# Nanobody mutants against a bifunctional (p)ppGpp synthetase/hydrolase

The target is a protein, or possibly one domain of it, annotated as a bifunctional (p)ppGpp synthetase/guanosine-3',5'-bis(diphosphate) 3'-pyrophosphohydrolase.

Target sequence: MSTLERAIVVATRAHEGQYDKGGAAYILHPLRVMMQVSTPEQRIVAVLHDVIEDTPLTLSDLAREGFTLKILAALLALSRRDGESYEDFVVRLGCDPLARTVKMADLADNSDLSRIACPGPADLARLARYRQASAYLQALA

The site spans helices and loops and is rich in charge. Its helices carry acidic E53 and D54 and basic R126 and R129, while its loops contribute K21, R80 and D82.

The binder is a 115-residue nanobody (VHH), numbered sequentially rather than by an antibody scheme.

Starting sequence: EVQLVESGGGLVQTGDSLRLSCAASGSDLRFTRNAWFRQAPGKQRELVARVKRGGSTVYADFAKVRFTISRDTAKQTVYLQMSSLRPEDTAVYYCAVTVDGADYWGQGTQVTVSS

Co-folded model of the target and the binder:
């Protein structure tokens, strides 16, 4: 029922007024992740993947938009639970093939140091964590 | 390195109010996910309230009416305003900050509510 175009509209409206650390409109991150994956389902999940974490929208709101149960399950898998460690989160989402593919693209975008003016020790620690998560998910494919 | 220092806990009476503070250093709270958790003796740690990266808030059912989470990005501080305190609110309260998938926790502050 719902389309990729509808997902882009929903994500853009939900992230309106949000900015990343570099001052760019936050919606550019989900759009870049969307362009790194190939199927319509993957792109819908990619563009919406931060909506639950970062905006007032809920999974129920997305269900009312008419997205399939497969898409909704992947979005839920990509949403970290309260008290869940990062490692447990990655293991859990890895059980969903759609979420896994999108997360690998998300990690690739988040690992791009070119958008950081002066990378420091915290940036390198983050990259190490992301590389570990990406390696884990690749091994499941 | 992100460091979190909680303060404002103590012994209070039923019906009192209390404001917990969590001073954060080493990160910019405008771009983090922030939360308060609590753990009573013999119980599992539970969410009290969260501020999403975009600024919207989520509350546990027991907290929706009586507690307010907020953050002051100029002071780099997260607050938990607790009102109408009850003995069952007695717990160690923990501040948590998530930055780029990594979690940081404070040492906790004890809140004790006497009847």
């Amino acid at each position: 029922m719902s389309t990729l175009e509808r997902a882009i509209v929903v994500a853009t409206r939900a992230h309106e007024g949000q900015y990343d650390k570099g001052g760019a409109a936050y919606i550019l991150h989900p759009l870049r992740v969307m362009m790194q994956v190939s199927t319509p389902e993957q792109r819908i999940v990619a563009v919406l993947h931060d909506v639950i974490e970062d905006t007032p929208l809920t999974l129920s709101d997305l269900a009312r938009e008419g997205f399939t149960l497969k898409i909704l399950a992947a979005l839920l898998a990509l949403s970290r639970r309260d008290g869940e460690s990062y490692e447990d989160f990655v293991v859990r989402l890895g059980c969903d093939p759609l979420a896994r593919t999108v997360k690998m693209a998300d990690l690739a975008d988040n690992s791009d140091l070119s958008r950081i003016a002066c990378p420091g020790p915290a940036d390198l620690a983050r990259l190490a964590r992301y590389r570990q998560a990406s390696a884990y998910l690749q091994a499941l494919a | 390195e992100v460091q979190l220092v909680e303060s404002g806990g103590g012994l209070v009476q039923t019906g009192d109010s209390l404001r917990l503070s969590c001073a954060a250093s080493g990160s910019d709270l405008r771009f983090t996910r922030n939360a308060w958790f609590r753990q009573a003796p013999g119980k599992q740690r539970e969410l009290v309230a969260r501020v999403k990266r975009g600024g919207s808030t989520v509350y546990a059912d027991f907290a929706k009416v009586r507690f307010t989470i907020s953050r002051d990005t100029a002071k780099q501080t997260v607050y938990l305003q607790m009102s109408s305190l009850r003995p069952e609110d007695t717990a160690v309260y923990y501040c948590a900050v998530t930055v780029d998938g990594a979690d940081y926790w404070g040492q906790g502050t004890q809140v004790t509510v006497s009847s």

Its binding loops, CDR1, CDR2 and CDR3, all meet the target, as do framework residues F37 and L47. Each mutant is made from and compared with the best design so far, called the reference. All structures and binding effects here are predicted by computation, not measured in a laboratory.

## V99E

Binder V99, in CDR3, only grazes target R129. After V99E, the predicted affinity is higher, and the mutant becomes the reference.

E99 forms a salt bridge with target K21. A longer, polar side chain probably suits these charged surroundings better than valine, though the gain need not come from the bridge itself.

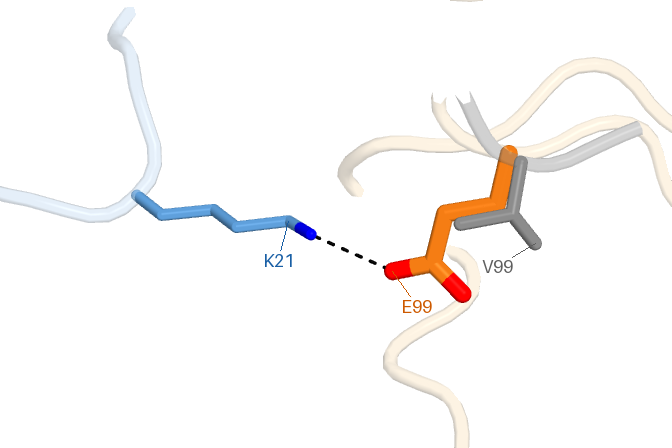
V99E beside target K21, with the old side chain gray, the new one orange and the target residue blue. In every panel, a dashed line is a polar contact in that particular model; the description keeps to bonds found in a majority of the models.

## N34T + R50K + S56A

Binder N34, in CDR1, has no stable contact with the target. In CDR2, R50 forms a salt bridge with target D82, and S56 rests against target P56. Against the reference, N34T + R50K + S56A is predicted to give a better binder, and all three changes carry forward.

K50 keeps the bridge and also packs against target D82. A56 still meets target P56, and T34 stays out of contact. The added packing may help, but the changes arrive together and none can take the credit alone.

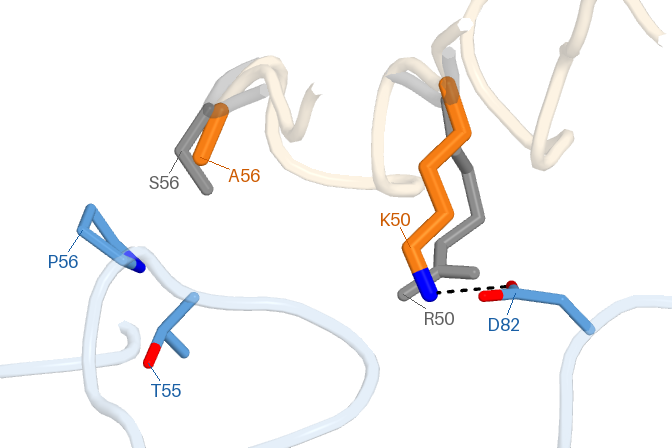
S56A and R50K with target T55, P56 and D82.

## G54N

Binder G54, in CDR2, shares a backbone-to-backbone hydrogen bond with target D54. The computed effect of G54N on binding is unfavorable, so glycine stays.

N54 lies against target Q18, D54, T55 and P56, but the backbone bond is gone. Binder R53 gains a hydrogen bond to the backbone of target Y19 and loses its salt bridge with target D54, while binder K52 stops packing against target E53. Asparagine seems to shift the loop at a cost the new contacts do not repay.

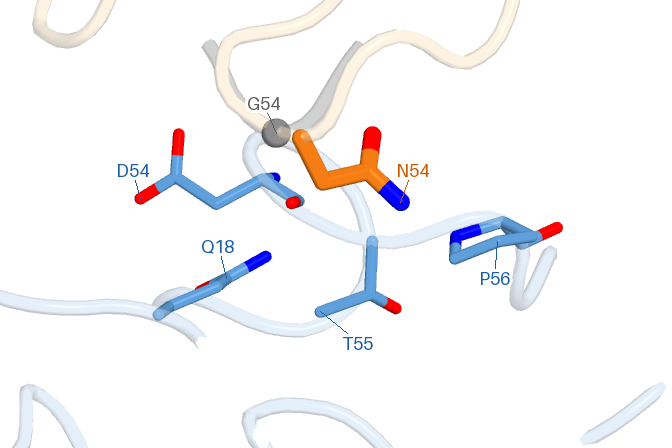
G54N with target Q18, D54, T55 and P56.

## R33D

Binder R33, in CDR1, sits near the like charge of target R80, and in the starting model it bridges to target E53. Predicted consequence of R33D: greatly weakened binding. The reference stands.

D33 lies near another like charge, target D54, and binder K50 loses its packing on target D82. The likely problem is a carboxylate facing the target's acidic stretch, which outweighs any relief from repulsion between the arginines.

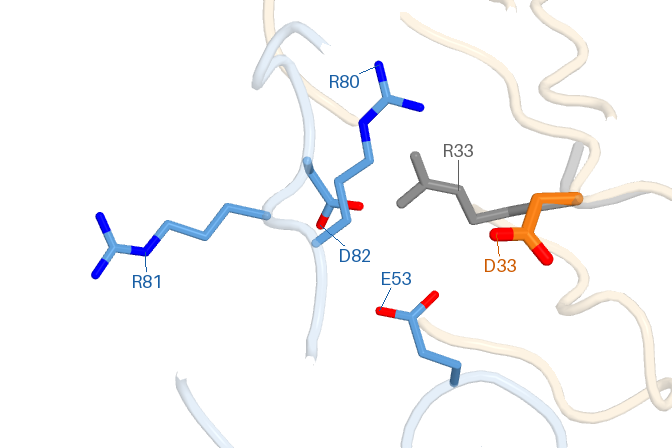
R33D with target E53, R80, R81 and D82.

## K52P + R53Y + G54S

In CDR2, binder K52 hydrogen-bonds to the backbone of target I52 and T55 and packs against target E53. Binder R53 meets target D54 through packing and a salt bridge, and binder G54 bonds to that residue's backbone. After K52P + R53Y + G54S, the predicted affinity is far lower, and the mutant is dropped.

The binder cannot be placed reliably on the target, so there are no new contacts to read. Proline lacks lysine's amino group and restricts the backbone, which could disrupt the loop, but its share of the loss is unknown.

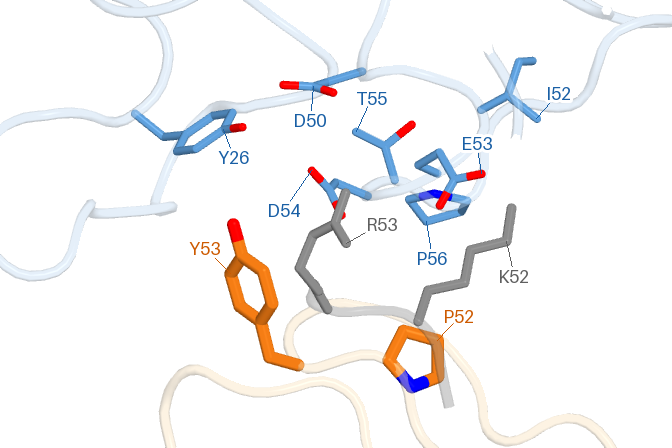
R53Y and K52P with target Y26, D50, I52, E53, D54, T55 and P56.

## G101D

Binder G101, in CDR3, hydrogen-bonds through its backbone to target R80. Against the reference, G101D is predicted to make a better binder, and it carries forward.

D101 keeps that bond, packs against target Y86 and Y130, and hydrogen-bonds to Y130. Binder R53 also gains a bond to the backbone of target Y19. Aspartate appears to fill space that glycine leaves empty while giving the tyrosine hydroxyl a partner.

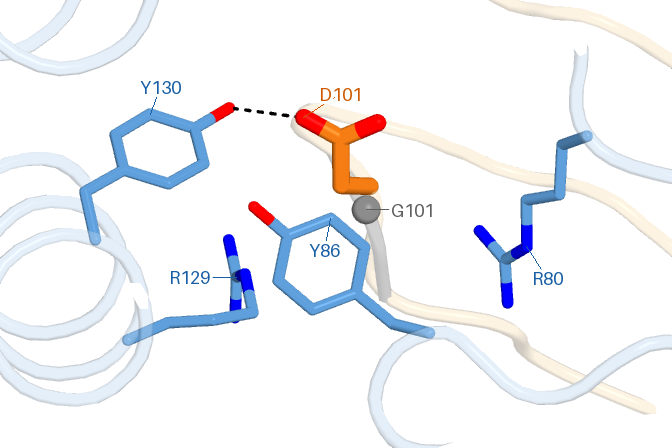
G101D with target R80, Y86, R129 and Y130.

## D100E

Binder D100, in CDR3, forms salt bridges with target K21 and R126, packs against R126, and bonds through its backbone to target R129 and Y130. The computed effect of D100E is essentially null, and the reference keeps aspartate.

E100 retains these contacts but comes near the like charge of target D123. Binder R53 trades its hydrogen bond to the target Y19 backbone for one to target Y26. The position apparently accommodates either acid.

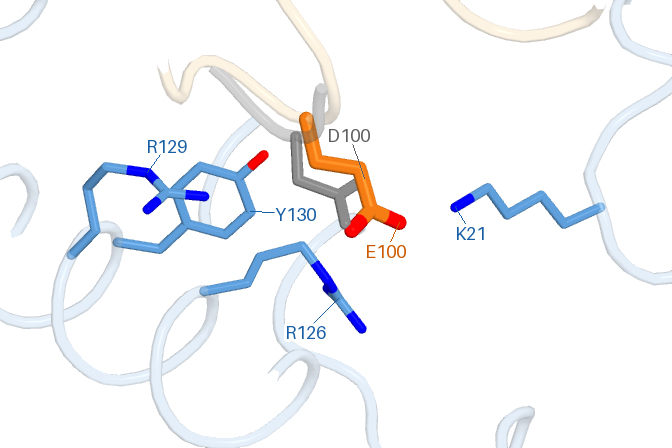
D100E with target K21, R126, R129 and Y130.

## D100G

Glycine now replaces the same binder aspartate, which contacts target K21, R126, R129 and Y130. Modelled consequence of D100G: weakened binding. D100 stays.

G100 makes no lasting contact with the target, even through its backbone. This suggests that the acidic side chain both pairs with the basic residues and holds the main chain where it can hydrogen-bond.

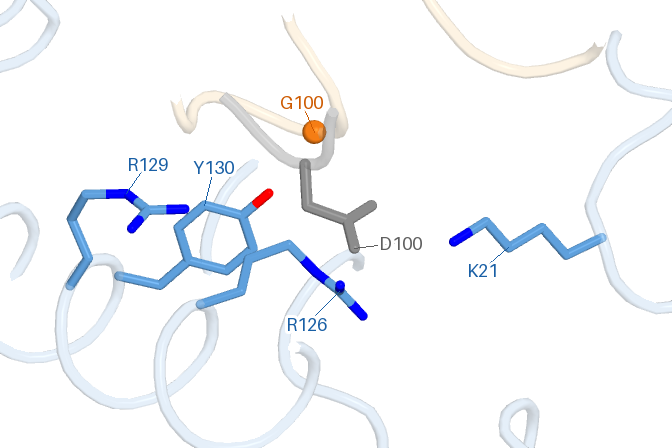
D100G with target K21, R126, R129 and Y130.

## K52H

Binder K52 bonds to the backbone of target I52 and T55 and leans on target E53. After K52H, the expected affinity is much lower, so lysine stays.

H52 bonds instead to the backbone of target E53 and packs against target D54 and T55. Binder R33 gains packing on target E53, but framework F37 and L47 come away from target D82, and binder R53 loses its bond to target Y19. The shorter, mostly neutral histidine probably cannot reproduce lysine's reach to the backbone carbonyls, and the binder seems to settle differently.

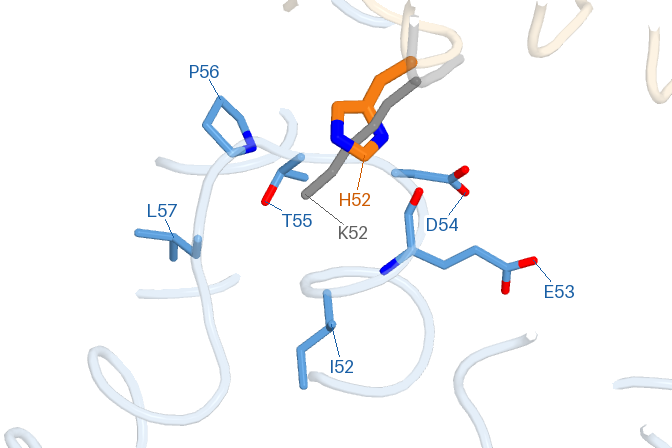
K52H with target I52, E53, D54, T55, P56 and L57.

## E99Q

Binder E99 forms a salt bridge with target K21. Against the reference, E99Q is predicted to leave binding about unchanged, and glutamate is retained.

Q99 only brushes target R129, and binder R53 loses its bond to the target Y19 backbone. The bridge thus looks dispensable. The earlier gain over valine may reflect polarity or an unbranched beta carbon more than charge.

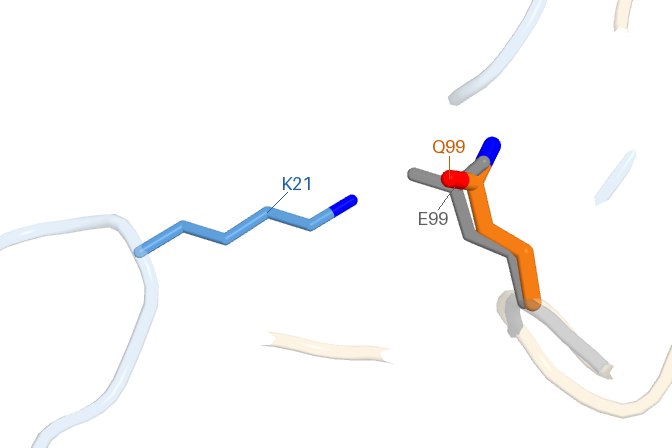
E99Q with target K21.

## T98P

Binder T98, in CDR3, makes only marginal contact with target R80. The computed effect of T98P is strongly unfavorable, and the change is discarded.

P98 touches that arginine just as lightly, but its neighbors rearrange. Binder E99 exchanges its bridge with target K21 for a backbone bond to target R80, and binder D101 picks up target R126 and R129. Binder R53 loses its bond to target Y19 and its packing on target Y26. Proline, with its rigid ring and missing amide hydrogen, probably distorts CDR3.

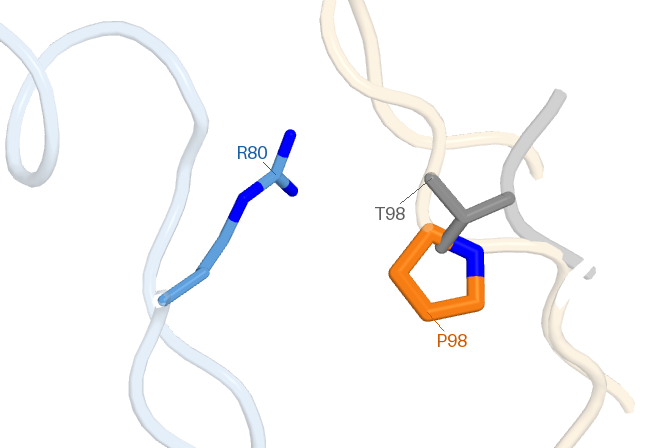
T98P with target R80.

## G54S

Binder G54 bonds backbone to backbone with target D54. Predicted consequence of G54S: roughly preserved binding. The reference keeps glycine.

S54 maintains the bond and packs against target T55 and P56. As with asparagine, binder K52 loses its packing on target E53, and binder R53 its bridge to target D54. Because both mutants share those losses, the backbone bond is the likelier reason that serine is tolerated where asparagine is not.

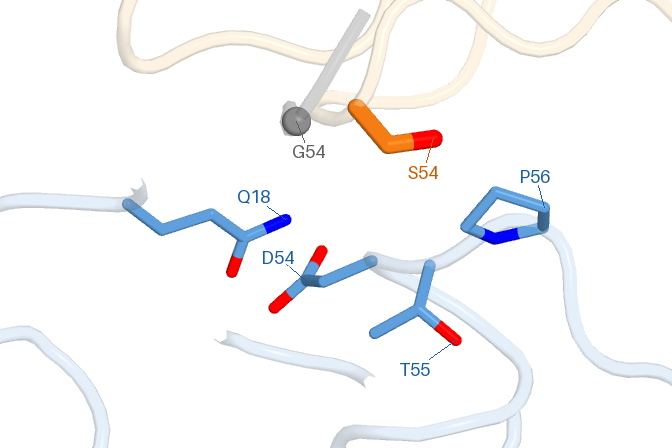
G54S with target Q18, D54, T55 and P56.

## T34N + K50R + A102D

Binder T34 has no stable target contact, K50 packs and pairs with target D82, and A102, in CDR3, skims target R129. After T34N + K50R + A102D, the predicted affinity is lower, and none of the changes is kept.

N34 stays out of contact, and R50 keeps the bridge without the packing. D102 forms a salt bridge with target R129, and binder E99 gains packing on target K21. The reversions at 34 and 50 may undo an earlier gain, or D102 may carry its own cost; this mutant cannot separate the two.

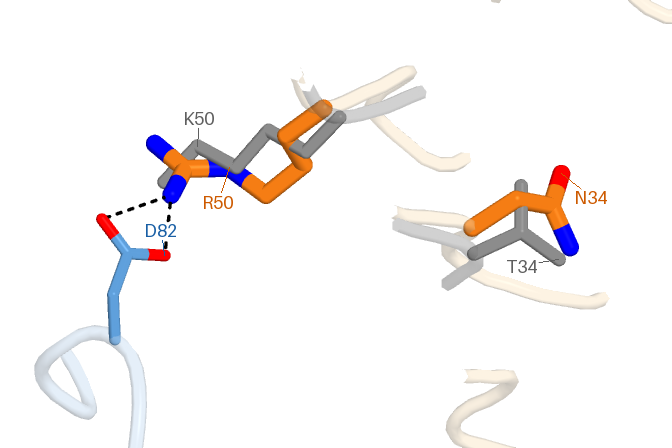
K50R and T34N with target D82.

## K52S + R53Y + T98E

Binder K52 contacts target I52, E53 and T55, while binder T98 grazes target R80. Binder R53 hydrogen-bonds to target Q18 and the Y19 backbone, packs against target Y26 and D54, and bridges to D54. Against the reference, K52S + R53Y + T98E is predicted to give a poorer binder, and it is set aside.

S52 merely rests against target D54. Y53 keeps the packing and the backbone bond but lacks the salt bridge and the bond to target Q18. E98 packs and pairs with target R80, while binder R33 leaves that arginine's vicinity and packs against target E53. Losing the CDR2 positive charges plausibly outweighs these gains, though no change is isolated.

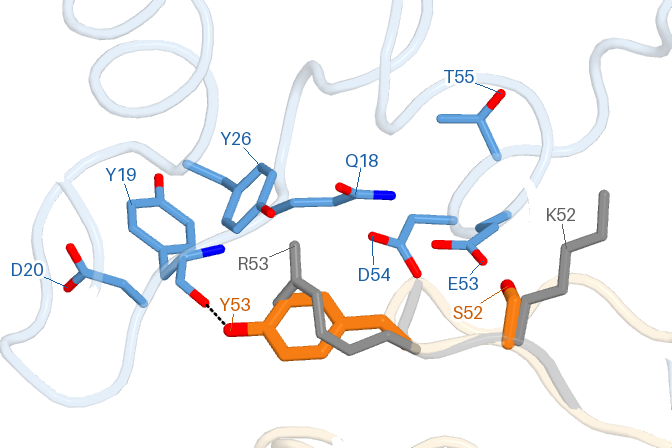
R53Y and K52S with target Q18, Y19, D20, Y26, E53, D54 and T55.

## A56S

Binder A56 sits against target P56. The computed effect of A56S is about null, so alanine remains.

S56 makes the same contact, and either small side chain seems adequate. By inference, the gain from N34T + R50K + S56A owes more to position 34, position 50 or both.

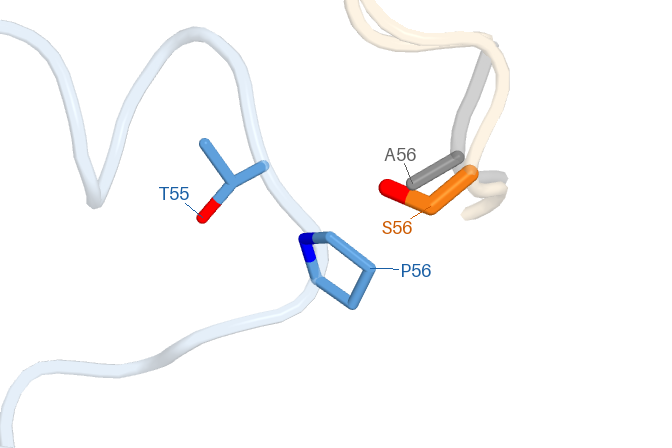
A56S with target T55 and P56.

## A56M + D100E + A102D

Binder A56 meets target P56, binder D100 engages target K21, R126, R129 and Y130, and binder A102 brushes target R129. Expected consequence of A56M + D100E + A102D: weakened binding. The reference stands.

M56 still lies against target P56. E100 loses the bridge to target R126 and the backbone bond to target R129, which now bridges to binder D102 and bonds to the backbone of binder D101. Binder R53 loses its bond to target Y19. Since D100E alone is neutral, the cost may come from methionine's bulk or from crowding CDR3 with acids. Both mutants containing A102D fare worse, but neither isolates it.

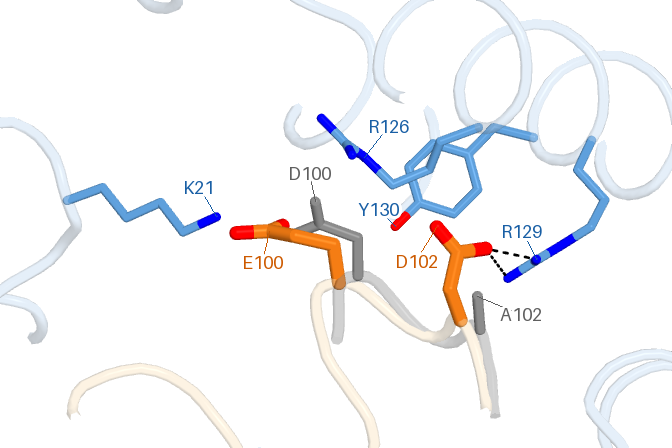
D100E and A102D with target K21, R126, R129 and Y130.

## N34T + R50K + S56A + V99E + G101D

The best design carries these five changes. It is predicted to bind far better than the start, and its interface is modelled with confidence.

Final sequence: EVQLVESGGGLVQTGDSLRLSCAASGSDLRFTRTAWFRQAPGKQRELVAKVKRGGATVYADFAKVRFTISRDTAKQTVYLQMSSLRPEDTAVYYCAVTEDDADYWGQGTQVTVSS

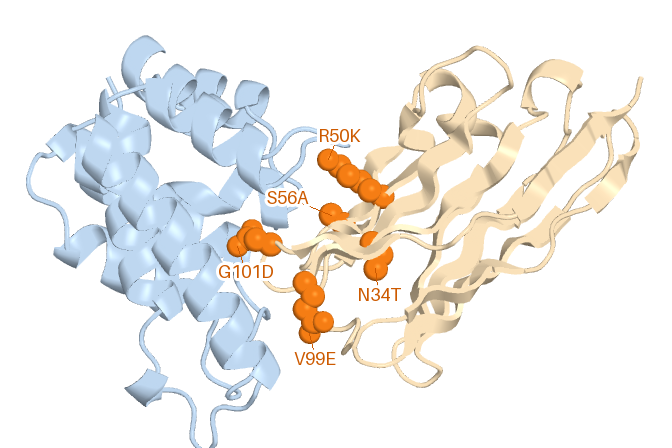
The whole final complex, with the target pale blue, the binder pale orange and the side chains that differ from the start as orange spheres.

## What this target wants from a binder

The predictions favor basic side chains facing the acidic stretch around target E53 and D54. Lysine at binder 52 has the clearest support. Arginine at 33 does far better than aspartate, while arginine at 53 is well connected but never changed alone.

Facing target K21, R126, R129 and Y130, they favor an acidic CDR3: either acid at 100, aspartate at 101, and a polar residue such as glutamate or glutamine at 99. Binder K50 pairs with target D82 and is favored together with T34. Binder F31, F37, L47 and D103 complete the interface but are untested.

Small residues suit binder 54 (glycine or serine) and 56 (alanine or serine). The predictions argue against aspartate at 33, histidine at 52, asparagine at 54, proline at 98 and glycine at 100. They also caution against judging a change by a new salt bridge alone, since keeping loop shape and backbone hydrogen bonds appears to matter at least as much.